The target is an addiction module antidote protein of the bacterial HigA family.

Target sequence: MARTPVHPGEILKDELAEMGVNAAQLARYIKVPNNRLYQILDGRRAITADTALRLGKWFGMSAAFWLNLQNSYELRMAEKAIGKEIQAIPTRSRDELRKVSPE

Starting minibinder sequence: MSEREKKINKIMEDISNEFKKQGLDVESPRVQRFLAGLRNIIEEAFKSKTEKEIEAIVNSQVEDTLKRKGRR

Predicted starting complex, target first:
């Protein structure tokens, strides 16, 4: 099952197109620099908490949606890049509570 | 075929059916990309959260989406 990472900018771009709002208009509405929004829509800039709050207010939804998308995107990209390295890291277990009783 | 994957597939089916009930065109590229984003969120949640926490996340995200659609 293939899971392509979805940058939040792709979803934001789709929603703007549905509403007939362009990037410059949105940047004006949420009071952010145009370049910040262009870079997010192009997938080259992360959505920060500040931007997520502004988007959430404007769209009438929680900021958590945008942050969850950003978080899942970043984790998926990292897993693709270093997933095998991460799998080699041991997971802490109850046996760590026995460090005072070595052989 | 994993039990986790079966659970995620069921959740996504339920979300898609709810979106259909609310009038969203779930076959459109826009809605499909939105659903893919939600699936990614849910898959990450299954790595670290309980089923109850995941249900809360799903309900919150679906409710936010439907509120946005309900605005005129």
């Amino acid at each position: 099952m293939a899971r392509t990472p979805v940058h939040p900018g792709e979803i934001l771009k789709d929603e703007l197109a549905e509403m007939g709002v362009n990037a410059a208009q949105l940047a004006r509405y949420i009071k952010v620099p145009n370049n910040r929004l262009y870079q997010i829509l192009d997938g080259r800039r992360a959505i920060t908490a500040d931007t997520a709050l502004r988007l959430g207010k404007w769209f009438g939804m929680s900021a958590a949606f945008w942050l969850n998308l950003q978080n899942s995107y970043e984790l998926r990209m990292a897993e693709k890049a270093i997933g095998k390295e991460i799998q080699a890291i041991p997971t802490r277990s109850r046996d760590e509570l026995r460090k005072v009783s070595p052989e | 075929m994993s039990e986790r994957e079966k659970k995620i597939n069921k959740i996504m089916e339920d979300i898609s059916n709810e979106f259909k009930k609310q009038g969203l065109d779930v076959e459109s590229p826009r809605v499909q990309r939105f659903l893919a984003g939600l699936r990614n969120i849910i898959e990450e949640a299954f790595k670290s959260k309980t089923e109850k926490e995941i249900e809360a996340i799903v309900n919150s995200q679906v409710e936010d989406t439907l509120k946005r659609k309900g605005r005129r």

All structures and binding effects described here are computed rather than measured, and may be mistaken.

## Round 1: Glu5Ile

Glu5, in the binder's first helix, only grazes target Met1. Glu5Ile leaves predicted binding unchanged from the starting design, which serves as the reference. Ile5 keeps no consistent contact with the target, and binder Glu44 loses contact with target Ser72. The original glutamate probably contributes little.

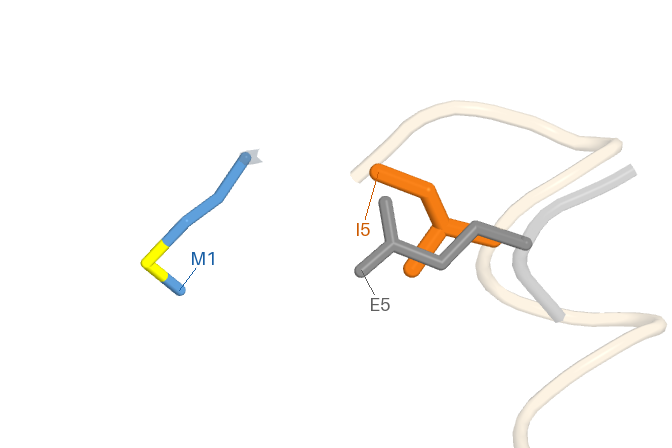
Glu5Ile near target Met1, with the old side chain in gray, the new one in orange and the target in blue. The close-ups each come from a single predicted structure, whose polar contacts are dashed; the discussion ignores those that don't recur across predictions.

## Round 2: Arg33His

Arg33His replaces a helix 2 arginine that lies against target Glu10 and Asp14 and forms salt bridges with both. The mutation is predicted to be harmful. The variant cannot be placed reliably on the target, so its contacts are unknown. Histidine, shorter and mostly uncharged, is probably a poor partner for these acidic residues.

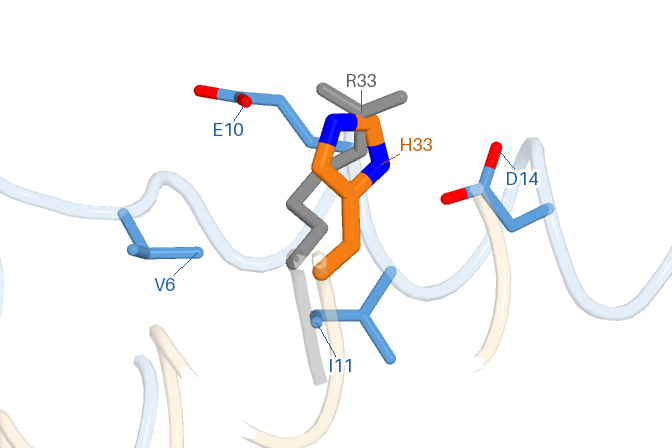
Arg33His with target Val6, Glu10, Ile11 and Asp14.

## Round 3: Glu5Phe

Glu5Phe puts an aromatic ring where the binder's glutamate brushes target Met1. It is predicted to be harmless, and the reference stays. Like isoleucine, phenylalanine finds no lasting partner, although some contacts shift elsewhere. Position 5 appears to lie outside the working interface.

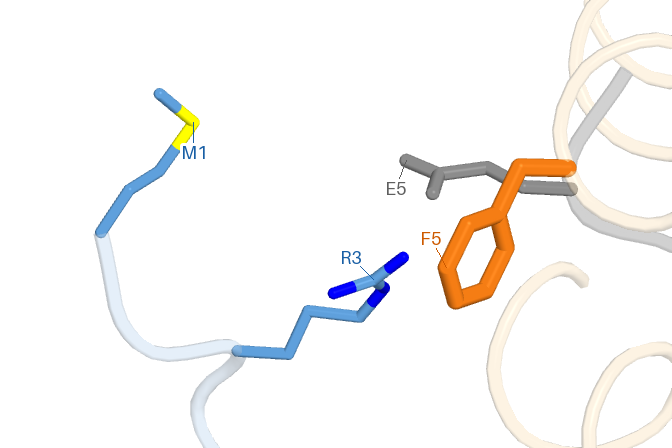
Glu5Phe with target Met1 and Arg3.

## Round 4: Arg33Ile and Asn40Phe

Both mutations fall in helix 2, where Arg33 pairs with target Glu10 and Asp14, and Asn40 rests against target Arg76 and hydrogen-bonds to it. Together they are expected to reduce affinity greatly. No dependable binding arrangement emerges. Hydrophobic side chains cannot reproduce the polar bonds of the old ones, which may explain the loss, but neither mutation's share can be separated.

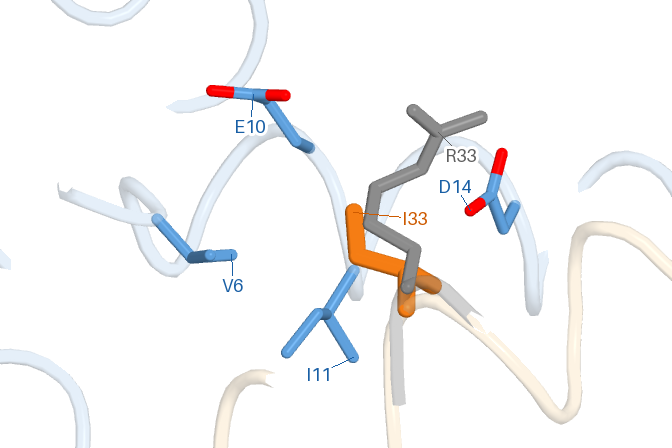
Arg33Ile, with the variant laid onto the earlier design's pose, beside target Val6, Glu10, Ile11 and Asp14.

## Round 5: Asn40Phe and Lys47Tyr

Asn40Phe again replaces the binder's hydrogen-bonding partner for target Arg76, while Lys47Tyr, further along helix 2, replaces a lysine salt-bridged to target Glu79. The pair comes out behind in the prediction. The binder's placement is too uncertain to assign new contacts. Giving up either polar interaction, or accommodating either ring, could be responsible.

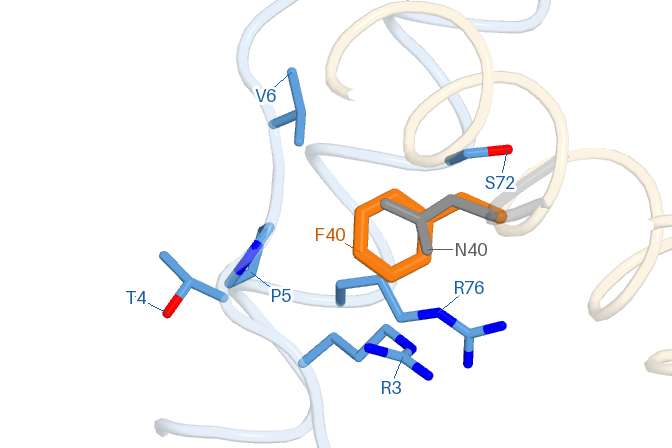
Asn40Phe among target residues including Thr4, Ser72 and Arg76.

## Round 6: Arg39Tyr

Arg39 in helix 2 touches target Arg3, bringing like charges together. With Arg39Tyr, predicted binding is essentially unchanged, and the starting design remains the reference. Tyrosine keeps the Arg3 contact without the repulsion, but binder Arg33, Glu43 and Glu44 each lose some packing. Any electrostatic relief seems small or offset.

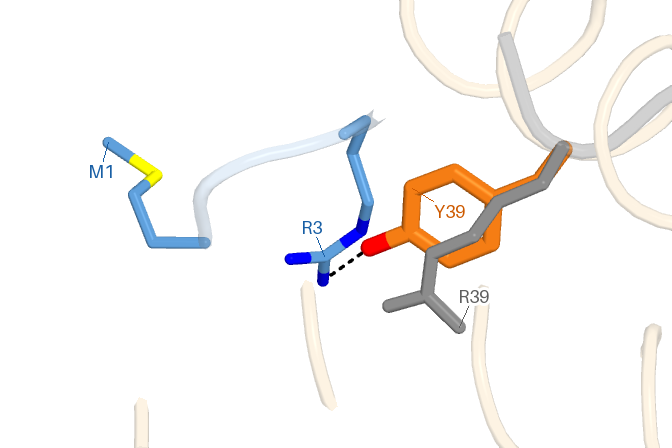
Arg39Tyr beside target Met1 and Arg3.

## Round 7: Arg68Leu

Arg68Leu alters helix 3, where the arginine forms a salt bridge with target Glu15 and lies against Phe59 and Met61. Predicted binding is greatly improved, and the variant becomes the reference.

Leu68 contacts those same target residues and also Phe65. Nearby, binder Gln61 gains hydrogen bonds to target Asn68 and the Phe65 backbone, and binder Asp64 settles against Phe65. This largely hydrophobic patch probably suits a nonpolar side chain well enough to outweigh the lost salt bridge, since shielding an arginine's charge from water is costly.

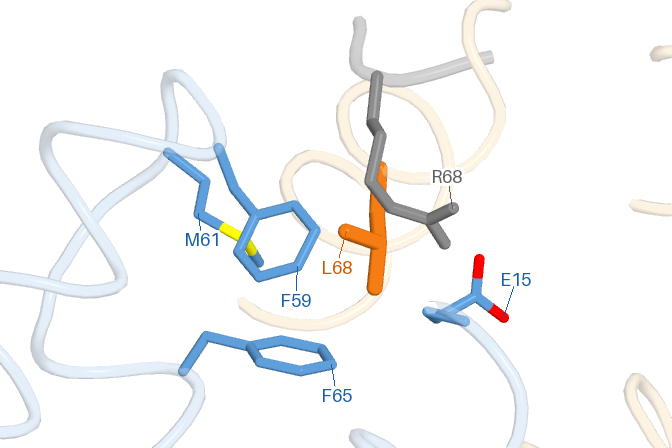
Arg68Leu with target Glu15, Phe59, Met61 and Phe65.

## Round 8: Leu68Gly

Leu68Gly removes the binder side chain that sits among target Glu15, Phe59, Met61 and Phe65. It is predicted to impair binding severely. Glycine only skims Phe59, and the contacts that binder Gln61 and Asp64 gained alongside leucine disappear. The patch apparently needs filling, and glycine may also loosen the helix.

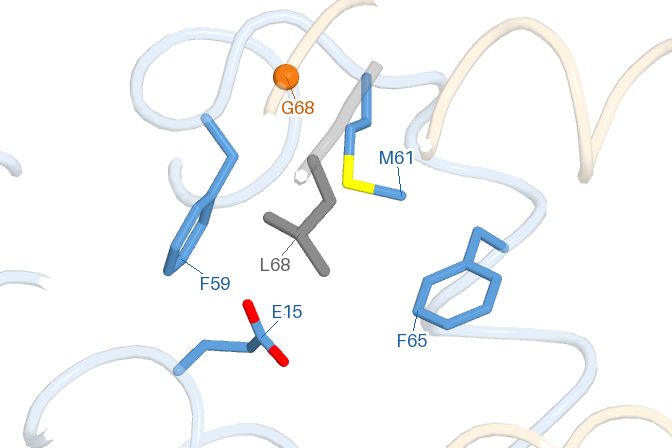
Leu68Gly with target Glu15, Phe59, Met61 and Phe65.

## Round 9: Arg30Tyr

Arg30 in helix 2 lies along target Asp14 and Glu18 and forms salt bridges with Glu15 and Glu18. Arg30Tyr comes out level in the prediction and is not retained. Tyrosine touches only Asp14, but new salt bridges join binder Lys69 to target Glu18 and binder Glu5 to target Arg3. These may compensate, or the original bridges may be worth little.

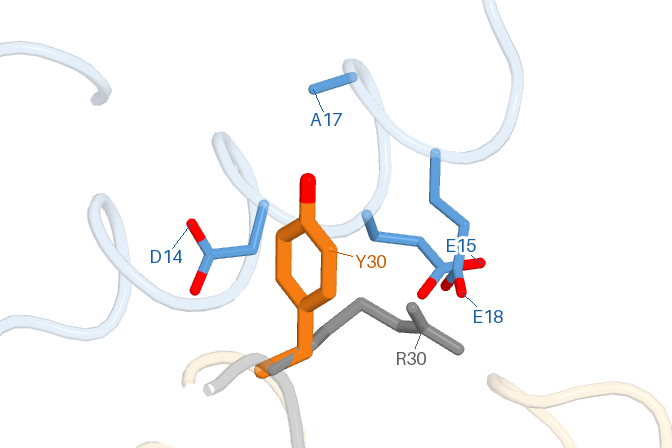
Arg30Tyr facing target Asp14, Glu15, Ala17 and Glu18.

## Round 10: Gln61Tyr and Lys69Pro

These mutations lie in helix 3. Gln61 touches target Phe65 and hydrogen-bonds to its backbone and to Asn68, while Lys69 forms a salt bridge with target Glu15. The combination is predicted to be harmless, and the reference stands. Tyr61 meets target Phe65 and Leu69, and Pro69 meets target Met19 and Phe59. New nonpolar contact may balance the lost polar bonds, though opposing effects of the mutations could also cancel.

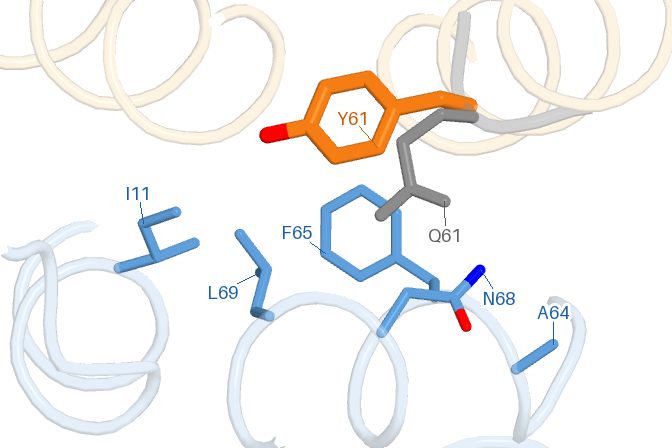
Gln61Tyr among target residues including Phe65, Asn68 and Leu69.

## Round 11: Gln61Leu

Gln61Leu changes only the binder glutamine that hydrogen-bonds to target Asn68 and the Phe65 backbone. It is expected to enhance affinity, and joins Leu68 in the reference.

Leu61 gives up the hydrogen bonds but stays against Phe65. Binder Leu38 now reaches Phe65 too, while binder Asp64 and Lys67 gain packing with target Ser62 and Met61, respectively. A nonpolar, helix-favoring residue may seat this region better than glutamine, whose hydrogen bonds largely replace ones it could make with water.

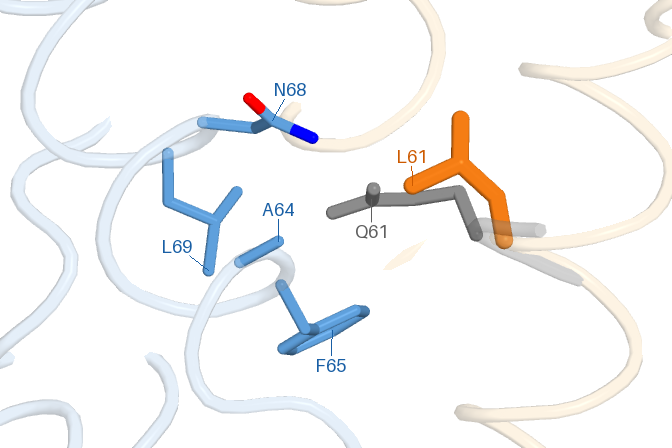
Gln61Leu with target Ala64, Phe65, Asn68 and Leu69.

## Round 12: Asn40Glu and Leu68Arg

In the reference, binder Asn40 hydrogen-bonds to target Arg76 and the Thr4 backbone, and Leu68 occupies the hydrophobic patch, now also touching target Trp66. Asn40Glu with Leu68Arg comes out far behind in the prediction.

Glu40 forms a salt bridge with Arg76 but loses the Thr4 bond. Arg68 pairs with target Glu15 and touches Met61, leaving the aromatic residues behind. Round 7 suggests that losing leucine explains much of the decline, while the effect of Glu40 alone is unknown.

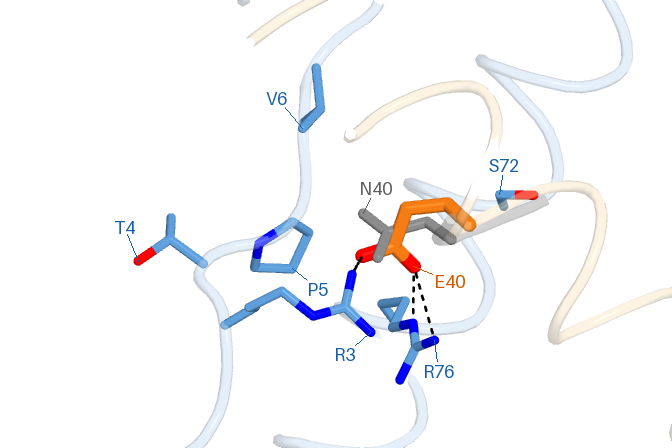
Asn40Glu among target residues including Thr4, Ser72 and Arg76.

## Round 13: Arg33Asn and Thr65Trp

Arg33Asn shortens the binder residue paired with target Glu10 and Asp14, and Thr65Trp enlarges a helix 3 residue in marginal contact with target Phe65. Predicted binding is sharply reduced. Asn33 makes only a hydrogen bond to Asp14, while the new tryptophan lies against Phe65 and hydrogen-bonds to target Glu15. Binder Asn40 also loses its bond to target Thr4. The missing salt bridges are a likely cause, consistent with round 2, although the bulky tryptophan may contribute.

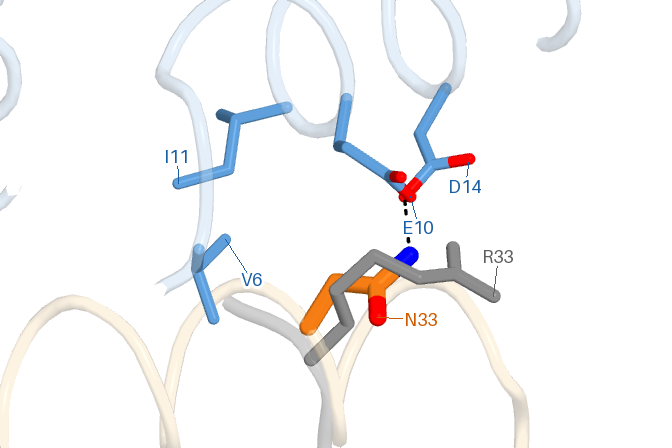
Arg33Asn with target Val6, Glu10, Ile11 and Asp14.

## Round 14: Ile41Gln

Ile41 in helix 2 rests against target Asn68 and Leu69. Ile41Gln is predicted to be very harmful. Glutamine touches the same residues, so the contacts alone do not explain the result. One possibility is that its polar amide is poorly accommodated next to Leu69.

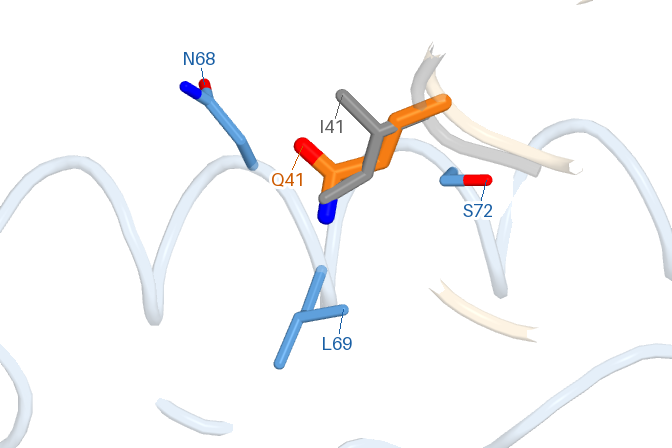
Ile41Gln beside target Asn68, Leu69 and Ser72.

## Round 15: Ile41Val

Ile41Val trims a carbon from the same binder side chain, opposite target Asn68 and Leu69. Predicted binding is unchanged, and the reference keeps isoleucine. Valine preserves the contacts. Set beside the glutamine result, this suggests that nonpolar character matters more here than exact size.

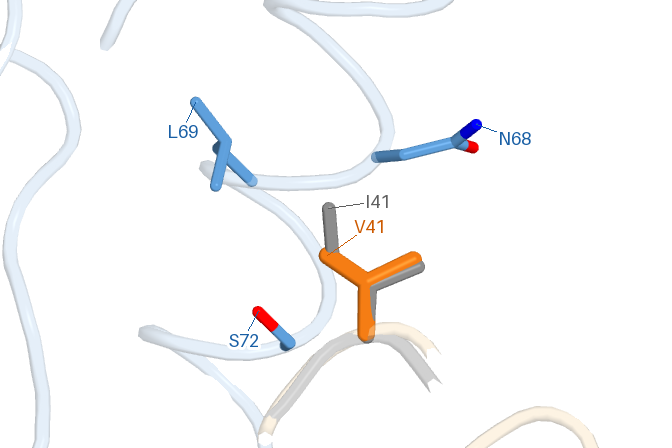
Ile41Val beside target Asn68, Leu69 and Ser72.

## Round 16: Glu43Phe and Arg71Val

Glu43Phe replaces a helix 2 glutamate salt-bridged to target Arg3 and Arg76, and Arg71Val changes a binder loop residue with no persistent partner. The pair is expected to leave affinity about the same and is not carried forward. Phe43 only brushes Arg3, Val71 stays free of the target, and binder Asn40 loses a hydrogen bond to Arg76. The Glu43 salt bridges appear dispensable, perhaps because water competes for these charges.

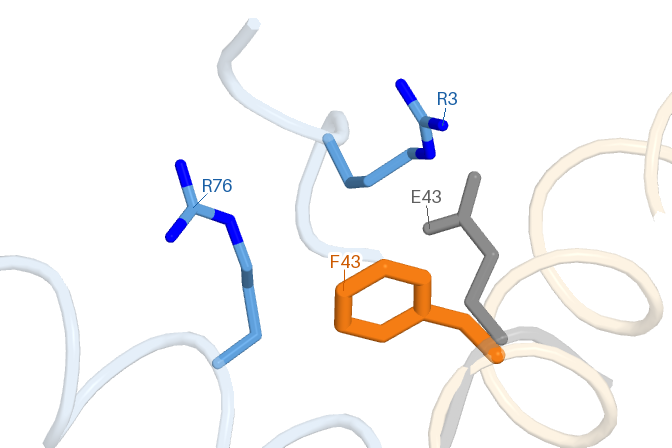
Glu43Phe with target Arg3 and Arg76.

## Round 17: Phe34Val and Glu44Asp

Both mutations shorten helix 2 side chains. Phe34 contacts target Ile11 and Phe65, while Glu44 touches target Leu75 and sits near the like charge of Glu79. The pair is predicted to improve binding and enters the reference.

Asp44 hydrogen-bonds to target Ser72 and forms a salt bridge with Arg76, and the close approach to Glu79 is gone. Val34 keeps the Ile11 contact, but it and binder Leu38 and Leu61 no longer lie against Phe65. The better polar fit of Asp44 is a plausible source of the gain, although neither mutation is tested alone.

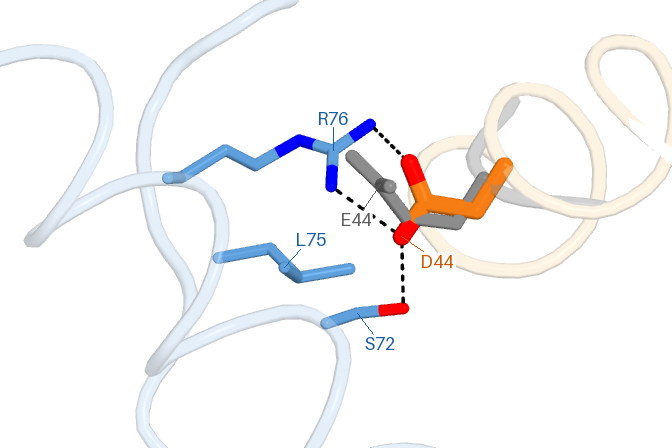
Glu44Asp with target Ser72, Leu75 and Arg76.

## Round 18: Arg71Val

Arg71Val is now made by itself, at the loop position near the binder's C-terminus that has no regular contact with the target. It is predicted to be harmless, and the reference is kept. Valine does not engage the target either, which probably accounts for the lack of effect.

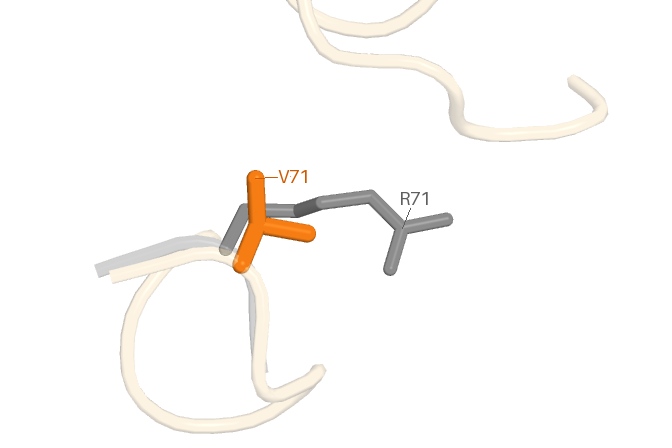
Arg71Val, with no target residue close enough to be drawn.

## The final design and what the target favors

The best design overall is the round 17 variant, which carries Phe34Val, Glu44Asp, Gln61Leu and Arg68Leu. It comes out far ahead of the starting design in the prediction, and its interface is modelled with confidence.

Final sequence: MSEREKKINKIMEDISNEFKKQGLDVESPRVQRVLAGLRNIIEDAFKSKTEKEIEAIVNSLVEDTLKLKGRR

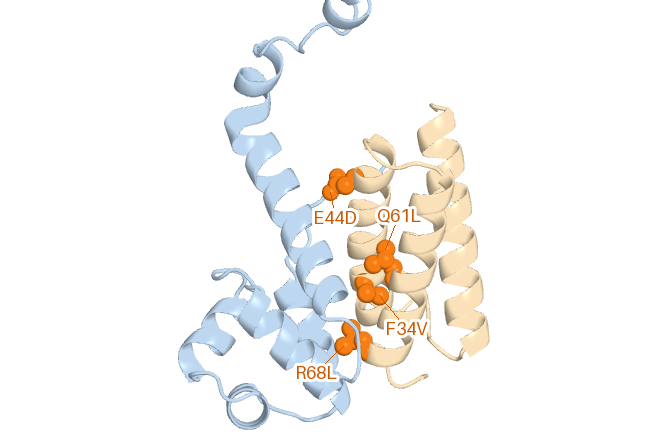
The final complex, with the target in pale blue, the binder in pale orange and the side chains that differ from the start as orange spheres.

The predictions favor a binder that combines nonpolar anchors with selected polar contacts across helices 2 and 3. The clearest preference is for leucine at binder position 68, against target Phe59, Met61, Phe65 and Trp66. Position 41 favors isoleucine or valine opposite target Asn68 and Leu69. Leucine is preferred to glutamine at position 61, although its direct contact with Phe65 does not persist in the final model.

Among the polar positions, the predictions favor arginine at 33, facing target Glu10 and Asp14. Aspartate at 44, bonded to target Ser72 and Arg76, is favored together with valine at 34. Binder Asn40, which links target Thr4 and Arg76, seems worth keeping, though it is only ever replaced alongside another mutation.

The substitutions to avoid, on these predictions, are arginine or glycine at 68, glutamine at 41, and shorter, uncharged residues at 33. Binder positions 5, 30, 39, 43, 69 and 71 tolerate the changes tried, some only as part of a pair. A salt bridge alone is therefore a weak guide to importance, and at the target's hydrophobic patch, nonpolar packing is predicted to be worth considerably more.